# Fitting a nanobody to a loop of an FMN-binding protein

A proline in a surface loop, cradled by hydrophobic side chains of the binder, marks this site on an FMN-binding domain-containing protein from Eubacteriales. The binder is a 120-residue nanobody.

Target sequence: MSVCLLVALTACGGTSQSKLQDGTYEGQSTPDSRGGYGIVKIEVKDGKIESAEFLQYNADGSLKDESYGKDSGEENYKKAQAALEASKQYAEKLVETQDVEKVDSITGATSSWKAFQEAAKDALAKAKGGK

Starting nanobody: QVQLVESGGGLVQAGGSLRLSCAASGFTGPIIMTAWYRQAPGKQRELVAAIWSGGRIFYADFVKGRFTISRGNAKNTVYLQMNSLSVEDTAVYYCATIAFLPSGDTEEYWGQGTQVTVSS

Computed backbone of the complex, before any changes:
Amino acid sequence: MSVCLLVALTACGGTSQSKLQDGTYEGQSTPDSRGGYGIVKIEVKDGKIESAEFLQYNADGSLKDESYGKDSGEENYKKAQAALEASKQYAEKLVETQDVEKVDSITGATSSWKAFQEAAKDALAKAKGGK
Amino acid sequence: QVQLVESGGGLVQAGGSLRLSCAASGFTGPIIMTAWYRQAPGKQRELVAAIWSGGRIFYADFVKGRFTISRGNAKNTVYLQMNSLSVEDTAVYYCATIAFLPSGDTEEYWGQGTQVTVSS
């Protein structure tokens, strides 16, 4: 039952793109079932996303890194590391497309994709006027 | 035995304030995150705010600026300070936690809920 994971996301699309205000912004995802979360940091320059970074955290606040999944057995560790590596593409795709709705899920990194989508939309909402 | 006990709900006039408390006991492993959810009649339950053991905080867009989640000096207690309440905040508010089991797995726990009613 995914009751605790459901959060109504505010859609940012469907009309002409709102102007982004120059600056740096941080957005955060809702917690996953293990308490982990994602953070997206963006830099906006001249109304466009200049750079983006996607950071994924364990529930204890430590960054998911090369130790992520190590205690879950070799097969699960390999899957966890592959997912972490693939998810690095999400921030790159956001800068490339300038549109979070065009950043598609990558096989094996779907949970990270959800966290990315939520965090990126949160950051972009702040960039559209602090709202 | 694991228990989450909410308190602080009740009837309040629009524009008023309430402070909800969530007291946790009986956990065998560390509590990772505590969150407040709410559910109004006929609506799906929605996340209001969350606080992680490391101090990171999340607020849903609809409550930013009006509500504050915090951890109390009494261990295992989390608060939700709710200011500038409106009729739209009327709901049953639930405390939920994620905690480690001795196995290293995680498990989710829920309280019974506390009613918040905001009158105009």
């Amino acid at each position: 039952m995914s009751v605790c994971l459901l959060v109504a996301l505010t859609a940012c699309g469907g009309t002409s793109q709102s102007k982004l205000q120059d600056g740096t912004y941080e957005g955060q995802s809702t917690p996953d079932s293990r308490g982990g979360y994602g953070i997206v940091k963006i830099e906006v320059k001249d109304g466009k996303i200049e750079s983006a970074e996607f950071l994924q955290y364990n529930a204890d606040g430590s960054l998911k890194d090369e130790s992520y999944g190590k205690d879950s057995g070799e097969e699960n560790y390999k899957k966890a590391q592959a997912a972490l590596e693939a998810s690095k593409q999400y921030a790159e795709k956001l800068v490339e497309t300038q549109d979070v709705e065009k950043v598609d899920s990558i096989t094996g990194a779907t949970s990270s994709w959800k966290a990315f989508q939520e965090a990126a939309k949160d950051a972009l909402a702040k960039a559209k006027g602090g709202k | 035995q694991v228990q989450l006990v909410e308190s602080g709900g009740g009837l309040v006039q629009a524009g008023g304030s309430l402070r909800l408390s969530c007291a946790a006991s009986g956990f065998t492993g560390p509590i990772i995150m505590t969150a407040w959810y709410r559910q109004a009649p006929g609506k799906q339950r929605e996340l209001v705010a969350a606080i992680w053991s490391g101090g990171r905080i999340f607020y849903a867009d609809f409550v930013k600026g009006r509500f504050t989640i915090s951890r109390g000096n009494a261990k295992n207690t989390v608060y939700l300070q709710m200011n500038s309440l409106s009729v739209e905040d009327t709901a049953v508010y639930y405390c939920a936690t994620i905690a480690f089991l001795p196995s290293g797995d995680t498990e989710e726990y829920w309280g019974q809920g506390t009613q918040v009613t905001v009158s105009s």

That proline is the target's P31, and the nanobody's M33, L47 and W52 rest against it. Each candidate adds mutations to the best design so far, in the nanobody's binding loops CDR1, CDR2 and CDR3. All structures and outcomes here are computed, with no assay behind them.

## CDR1, CDR2 and the edges of the site

Problem: The nanobody's W52, in CDR2, lies against target P31, Y37 and A59 and hydrogen-bonds to the G35 backbone, while its E108, in CDR3, has no steady partner. Does W52N with E108K weaken or strengthen binding?

Solution: It weakens predicted binding, and the starting design stays. The candidate cannot be placed reliably on the target. Asparagine probably covers too little of the surface under the tryptophan ring, though the charge reversal may contribute.

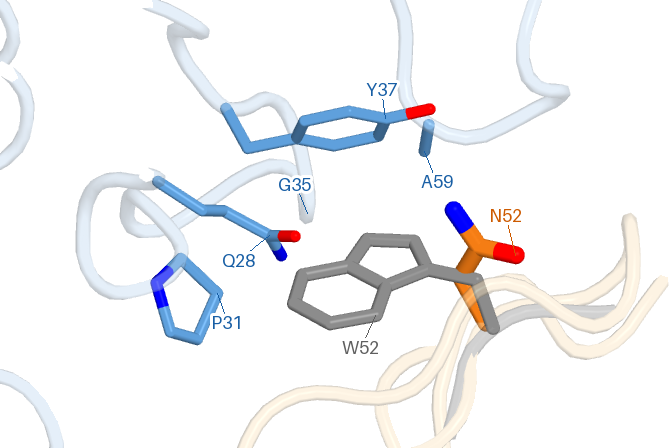
W52N overlaid on the earlier pose near target P31, G35, Y37 and A59, with the old side chain gray, the new one orange and target residues blue. The close-ups each come from a single predicted structure, whose polar contacts are dashed; a bond that most other predictions lack is treated as absent in the text.

Problem: I32 in CDR1 touches target A59, and I57 in CDR2 grazes target Q28. Which binds more tightly, the starting design or a candidate with I32L and I57T?

Solution: The candidate is predicted to, and both mutations carry forward. L32 reaches target D60 as well as A59, while T57 still only grazes Q28. Leucine branches farther from the backbone, which may improve the fit, but neither mutation is tested alone.

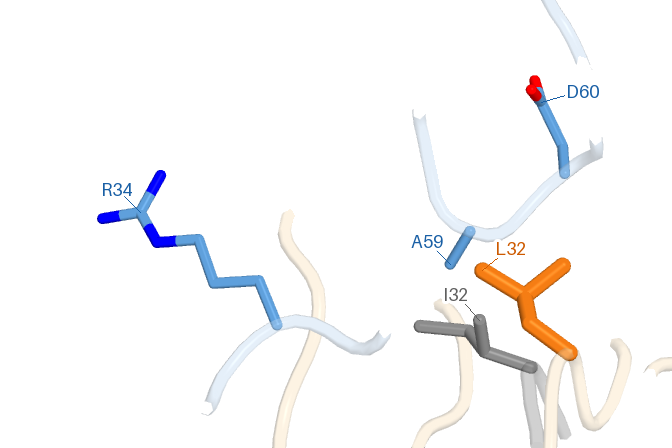
I32L beside target R34, A59 and D60.

Problem: The nanobody's L32 now meets target A59 and D60, and I98 in CDR3 leans on target R34. What is the expected outcome of L32F with I98T?

Solution: Probably much diminished binding, so both are dropped. No dependable pose emerges. Phenylalanine may crowd its neighbours, or the smaller, more polar threonine may offer too little surface to the arginine's hydrocarbon stem.

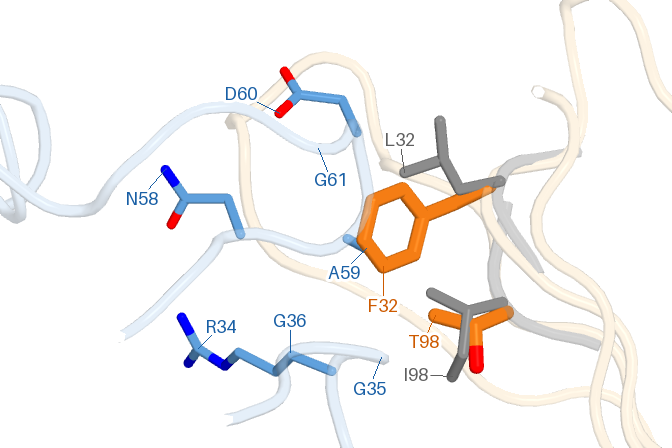
L32F and I98T overlaid on the earlier pose, near target R34, A59 and D60.

Problem: In CDR2, T57 brushes target Q28, and F58 lies along Q28, S29 and T30. Is it correct that T57I with F58Y outperforms the best design so far?

Solution: No, it is predicted to bind far less well and is set aside. Its placement is uncertain, so contacts cannot explain the loss. Returning to isoleucine, adding a hydroxyl to the ring, or combining the two could be responsible.

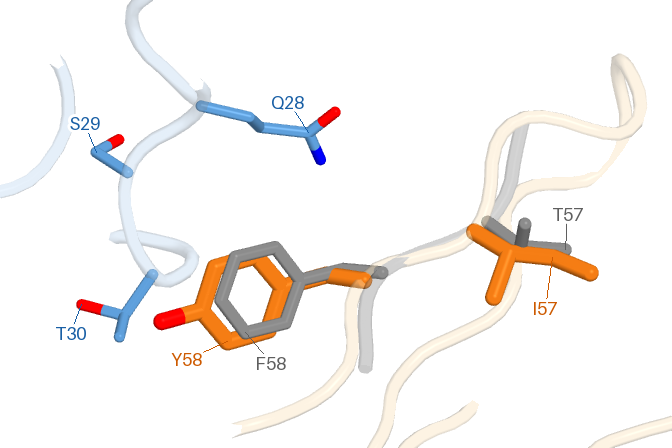
F58Y and T57I beside target Q28, S29 and T30.

Problem: The nanobody's W52 covers target P31, Y37 and A59, and its I98 meets target R34. What does W52L with I98D do to binding?

Solution: It severely impairs modelled binding, leaving no trustworthy pose. Leucine lacks tryptophan's broad ring and its hydrogen-bond donor, which may matter here. Aspartate could in principle pair with R34, but any such attraction fails to rescue this candidate.

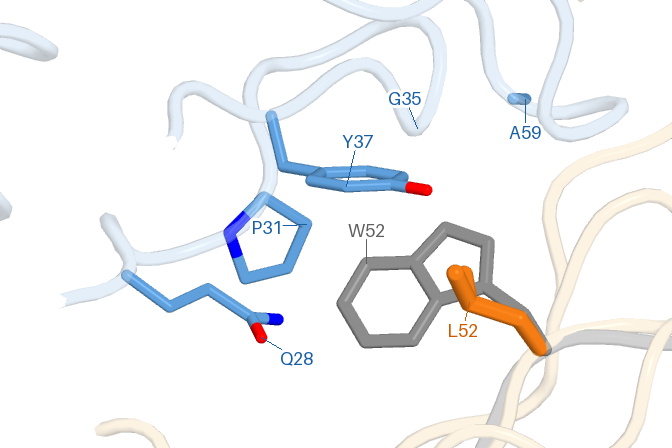
W52L overlaid on the earlier pose, near target P31, G35, Y37 and A59.

Problem: R56 in CDR2 forms a salt bridge with target E26 and hydrogen-bonds to Q28 and Y37, while the nanobody's F58 follows target Q28 to T30. How does R56K with F58I affect recognition?

Solution: Predicted recognition suffers greatly, and no clear binding arrangement appears. Lysine keeps the charge but loses arginine's flat hydrogen-bonding group, and isoleucine stays hydrophobic but loses the ring. Shape probably matters at one or both positions.

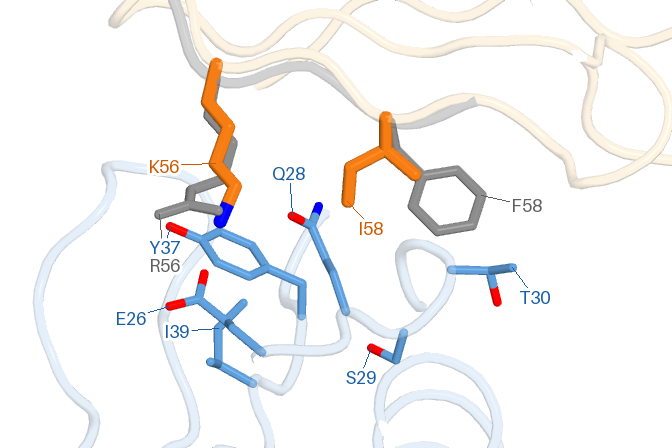
R56K and F58I overlaid on the earlier pose, near target E26, Q28, T30 and Y37.

## CDR3 and the target's arginine loop

Problem: The nanobody's G54 has no lasting target contact, and its I98 rests on target R34. Does G54D with I98L weaken or strengthen binding?

Solution: It sharply weakens predicted binding, and the candidate is discarded. There is no reliable pose to inspect. Leucine may fit R34 less well, or replacing the flexible glycine with a charged residue may disturb CDR2.

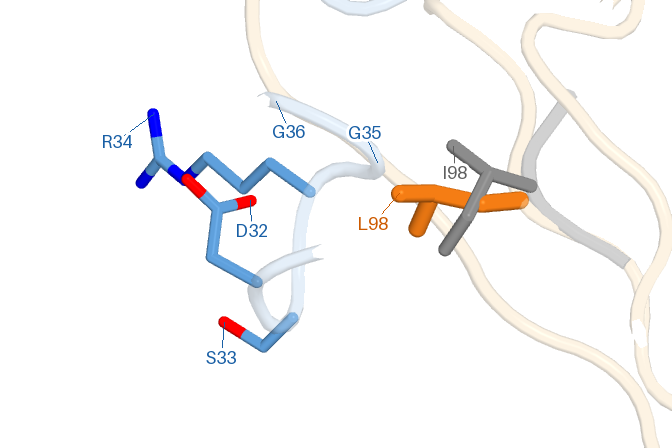
I98L overlaid on the earlier pose, near target S33, R34 and G35.

Problem: In CDR3, I98 contacts target R34 and E108 skims target S33. Which binds more tightly, a candidate with I98Q and E108T or the best design so far?

Solution: The best design so far, by a wide predicted margin. The candidate finds no convincing position on the target. Flexible, polar glutamine may pack poorly against R34, though removing a negative charge near this arginine could also hurt.

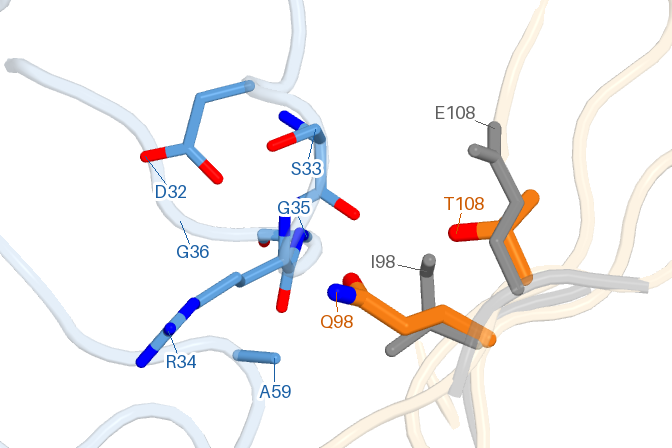
I98Q and E108T overlaid on the earlier pose, near target S33, R34 and G35.

Problem: Also in CDR3, F100 has no stable partner, while I98 sits against target R34. What is the expected outcome of I98Y with F100K?

Solution: Probably improved binding, and this becomes the best design so far. Y98 spreads over target S33, R34 and G35 and hydrogen-bonds to the S33 backbone. K100 just reaches target D60. A polar ring plausibly suits the loop's accessible backbone, although lysine near an aspartate may help too.

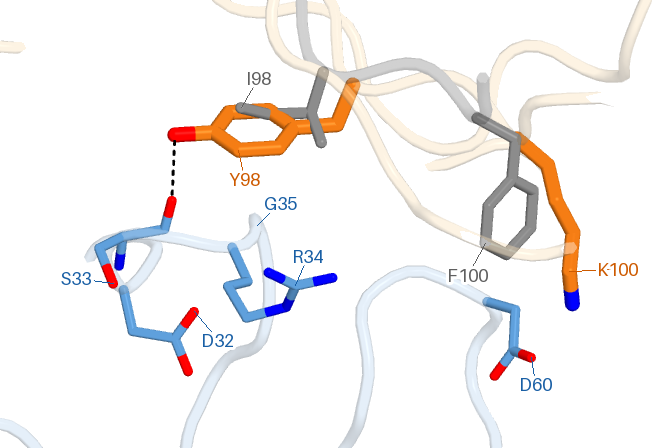
I98Y and F100K beside target S33, R34, G35 and D60.

Problem: The nanobody's F58 lines target Q28 to T30, and its Y98 covers target S33 to G35. Is it correct that F58Y with Y98H outperforms the best design so far?

Solution: Yes, predicted binding improves, and both mutations are kept. Y58 retains the same partners, while H98 lies on target R34 and G35 and hydrogen-bonds to their backbone. The compact ring may match this loop more closely. F58Y also appears in a much poorer candidate alongside T57I, so a pair's outcome is no verdict on either member.

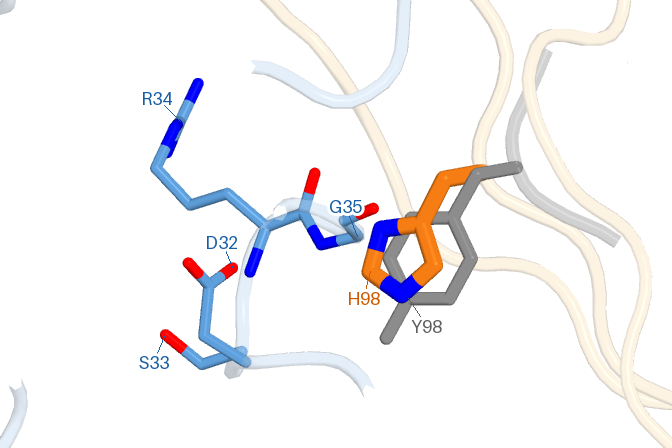
Y98H beside target D32, S33, R34 and G35.

## Both sides of the target's proline

Problem: The nanobody's R56 pairs with target E26 and contacts Q28 and Y37, while its H98 holds the backbone of target R34 and G35. What does R56H with H98L do to binding?

Solution: It greatly impairs computed binding, so neither is kept. H56 still meets Q28 and Y37 but loses the E26 salt bridge, probably because histidine is shorter and mostly neutral. L98, whose side chain cannot hydrogen-bond, only skims the loop. The nanobody also loses L32's contact with target D60 and D105's salt bridge to target R34.

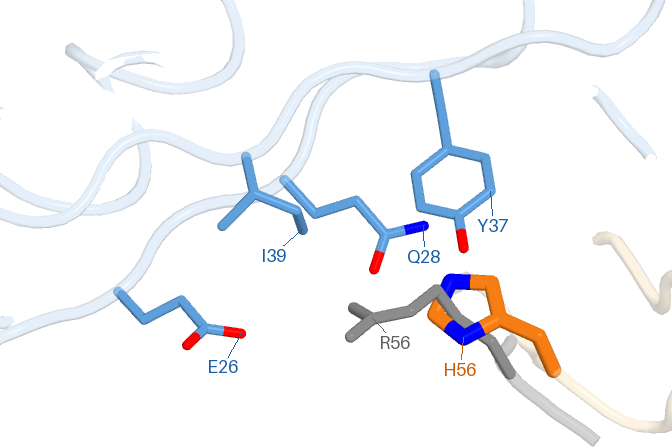
R56H beside target E26, Q28, Y37 and I39.

Problem: The nanobody's W52 spans target P31, Y37 and A59, and D105 in CDR3 pairs with target R34. How does W52M with D105H affect recognition?

Solution: Recognition is predicted to suffer badly, with no credible pose. Methionine cannot supply tryptophan's flat face or its hydrogen bond to target G35, and histidine removes the negative charge facing R34. Either loss could account for the result.

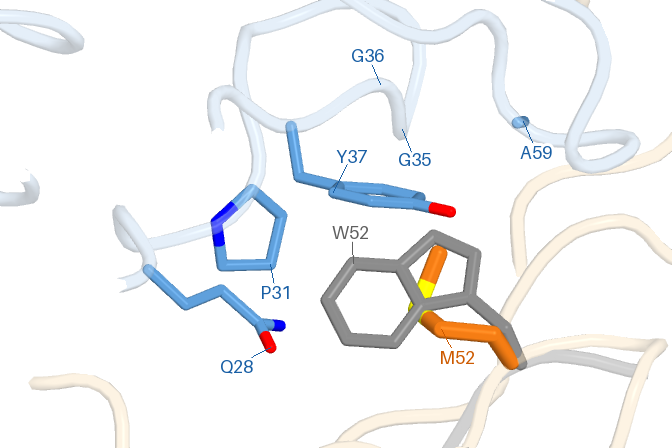
W52M overlaid on the earlier pose, near target P31, G35, Y37 and A59.

Problem: The nanobody's L32 touches target A59 and D60, and A50 in CDR2 scarcely reaches target P31. Does L32V with A50V weaken or strengthen binding?

Solution: Neither; predicted binding is about steady, and the mutations are not carried forward. V32 keeps the same partners and V50 settles against P31. Elsewhere, the nanobody's T57 backbone hydrogen-bonds to target Q28, H98 bonds to the target's S33 backbone, and K100 rests on target D60. Extra contacts evidently need not improve the prediction.

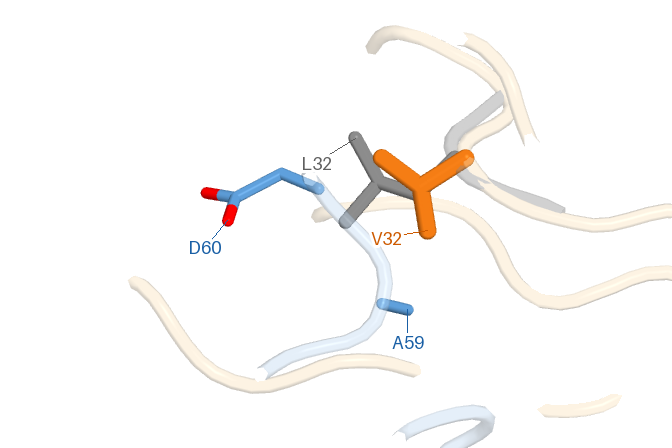
L32V beside target A59 and D60.

Problem: The nanobody's A50 sits at the fringe of target P31, and its H98 bonds to target R34 and G35. Which binds more tightly, a candidate with A50K and H98Q or the best design so far?

Solution: The best design so far is expected to bind much more tightly. The candidate has no well-defined pose. A long, charged lysine may not fit beside the proline, and glutamine, though able to hydrogen-bond, lacks histidine's rigid ring.

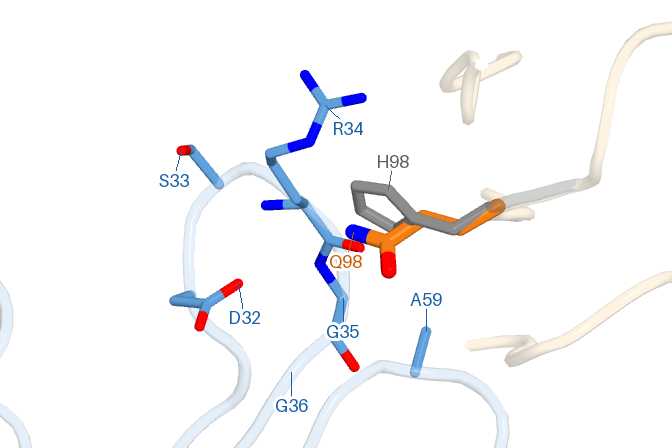
H98Q overlaid on the earlier pose, near target S33, R34 and G35.

Problem: The nanobody's L32 meets target A59 and D60, next to where its W52 covers P31, Y37 and A59. What is the expected outcome of L32N with W52V?

Solution: Probably greatly diminished binding. The nanobody shifts, so that V52 touches target Q28 and N32 makes a backbone hydrogen bond with it. Y58 moves from target Q28 to P31, L47 leaves target T30, and H98 no longer rests on target R34. This suggests that the replaced residues help position the whole interface.

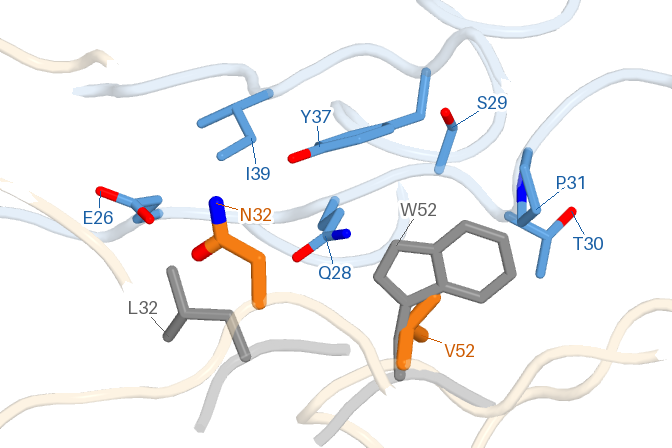
W52V and L32N near target Q28, T30 and P31, with the old binder overlaid on the new pose.

Problem: The nanobody's W52 and H98 both hydrogen-bond to the target's G35 backbone, lying against P31 and R34 respectively. Is it correct that W52I with H98D outperforms the best design so far?

Solution: No, its predicted binding falls far short, and it cannot be placed with confidence. Losing both rings probably strips packing and hydrogen bonds from the loop. Aspartate again brings no rescue, despite the nearby arginine.

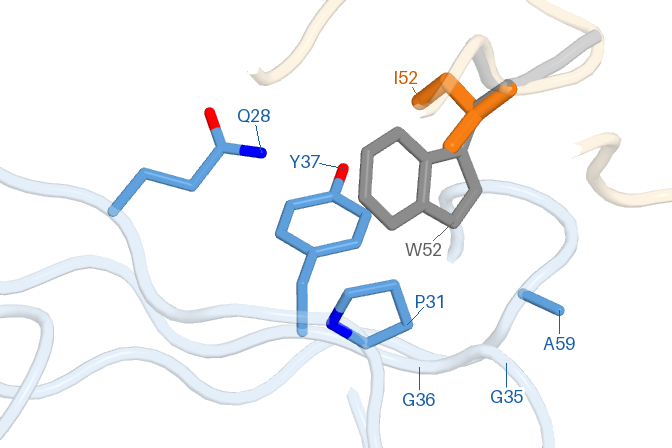
W52I overlaid on the earlier pose, near target P31, G35, Y37 and A59.

## The whole interface

The best design overall carries I32L, I57T, F58Y, I98H and F100K relative to the start. It is predicted to bind far better, with moderate confidence in the modelled interface.

Final nanobody: QVQLVESGGGLVQAGGSLRLSCAASGFTGPILMTAWYRQAPGKQRELVAAIWSGGRTYYADFVKGRFTISRGNAKNTVYLQMNSLSVEDTAVYYCATHAKLPSGDTEEYWGQGTQVTVSS

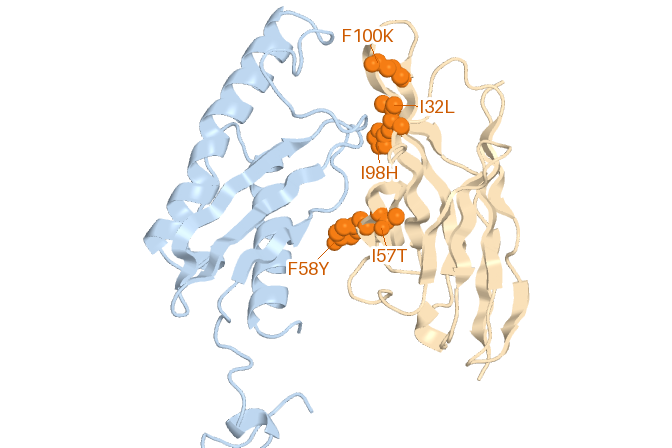
The final complex, with the target pale blue, the nanobody pale orange and side chains that differ from the start as orange spheres.

The predictions favor polar rings against the target's P31 to G35 loop: tryptophan at nanobody position 52, and histidine or tyrosine at 98, each combining packing with hydrogen bonding to the backbone. They also favor an aromatic ring at 58 along target Q28 to T30, and a modest aliphatic residue such as leucine or valine at 32. The nanobody's M33 and L47, never varied, complete the cradle around the proline.

Complementary charges surround this core, with nanobody R56 facing target E26 and nanobody D105 facing target R34. The framework's D61 and K64, also unvaried, pair with target K131 and D122 respectively.

Because the mutations come in pairs, each preference is an inference. Taken together, the predictions argue against smaller residues at 52, replacing arginine at 56, lysine at 50, and leucine, threonine, glutamine or aspartate at 98.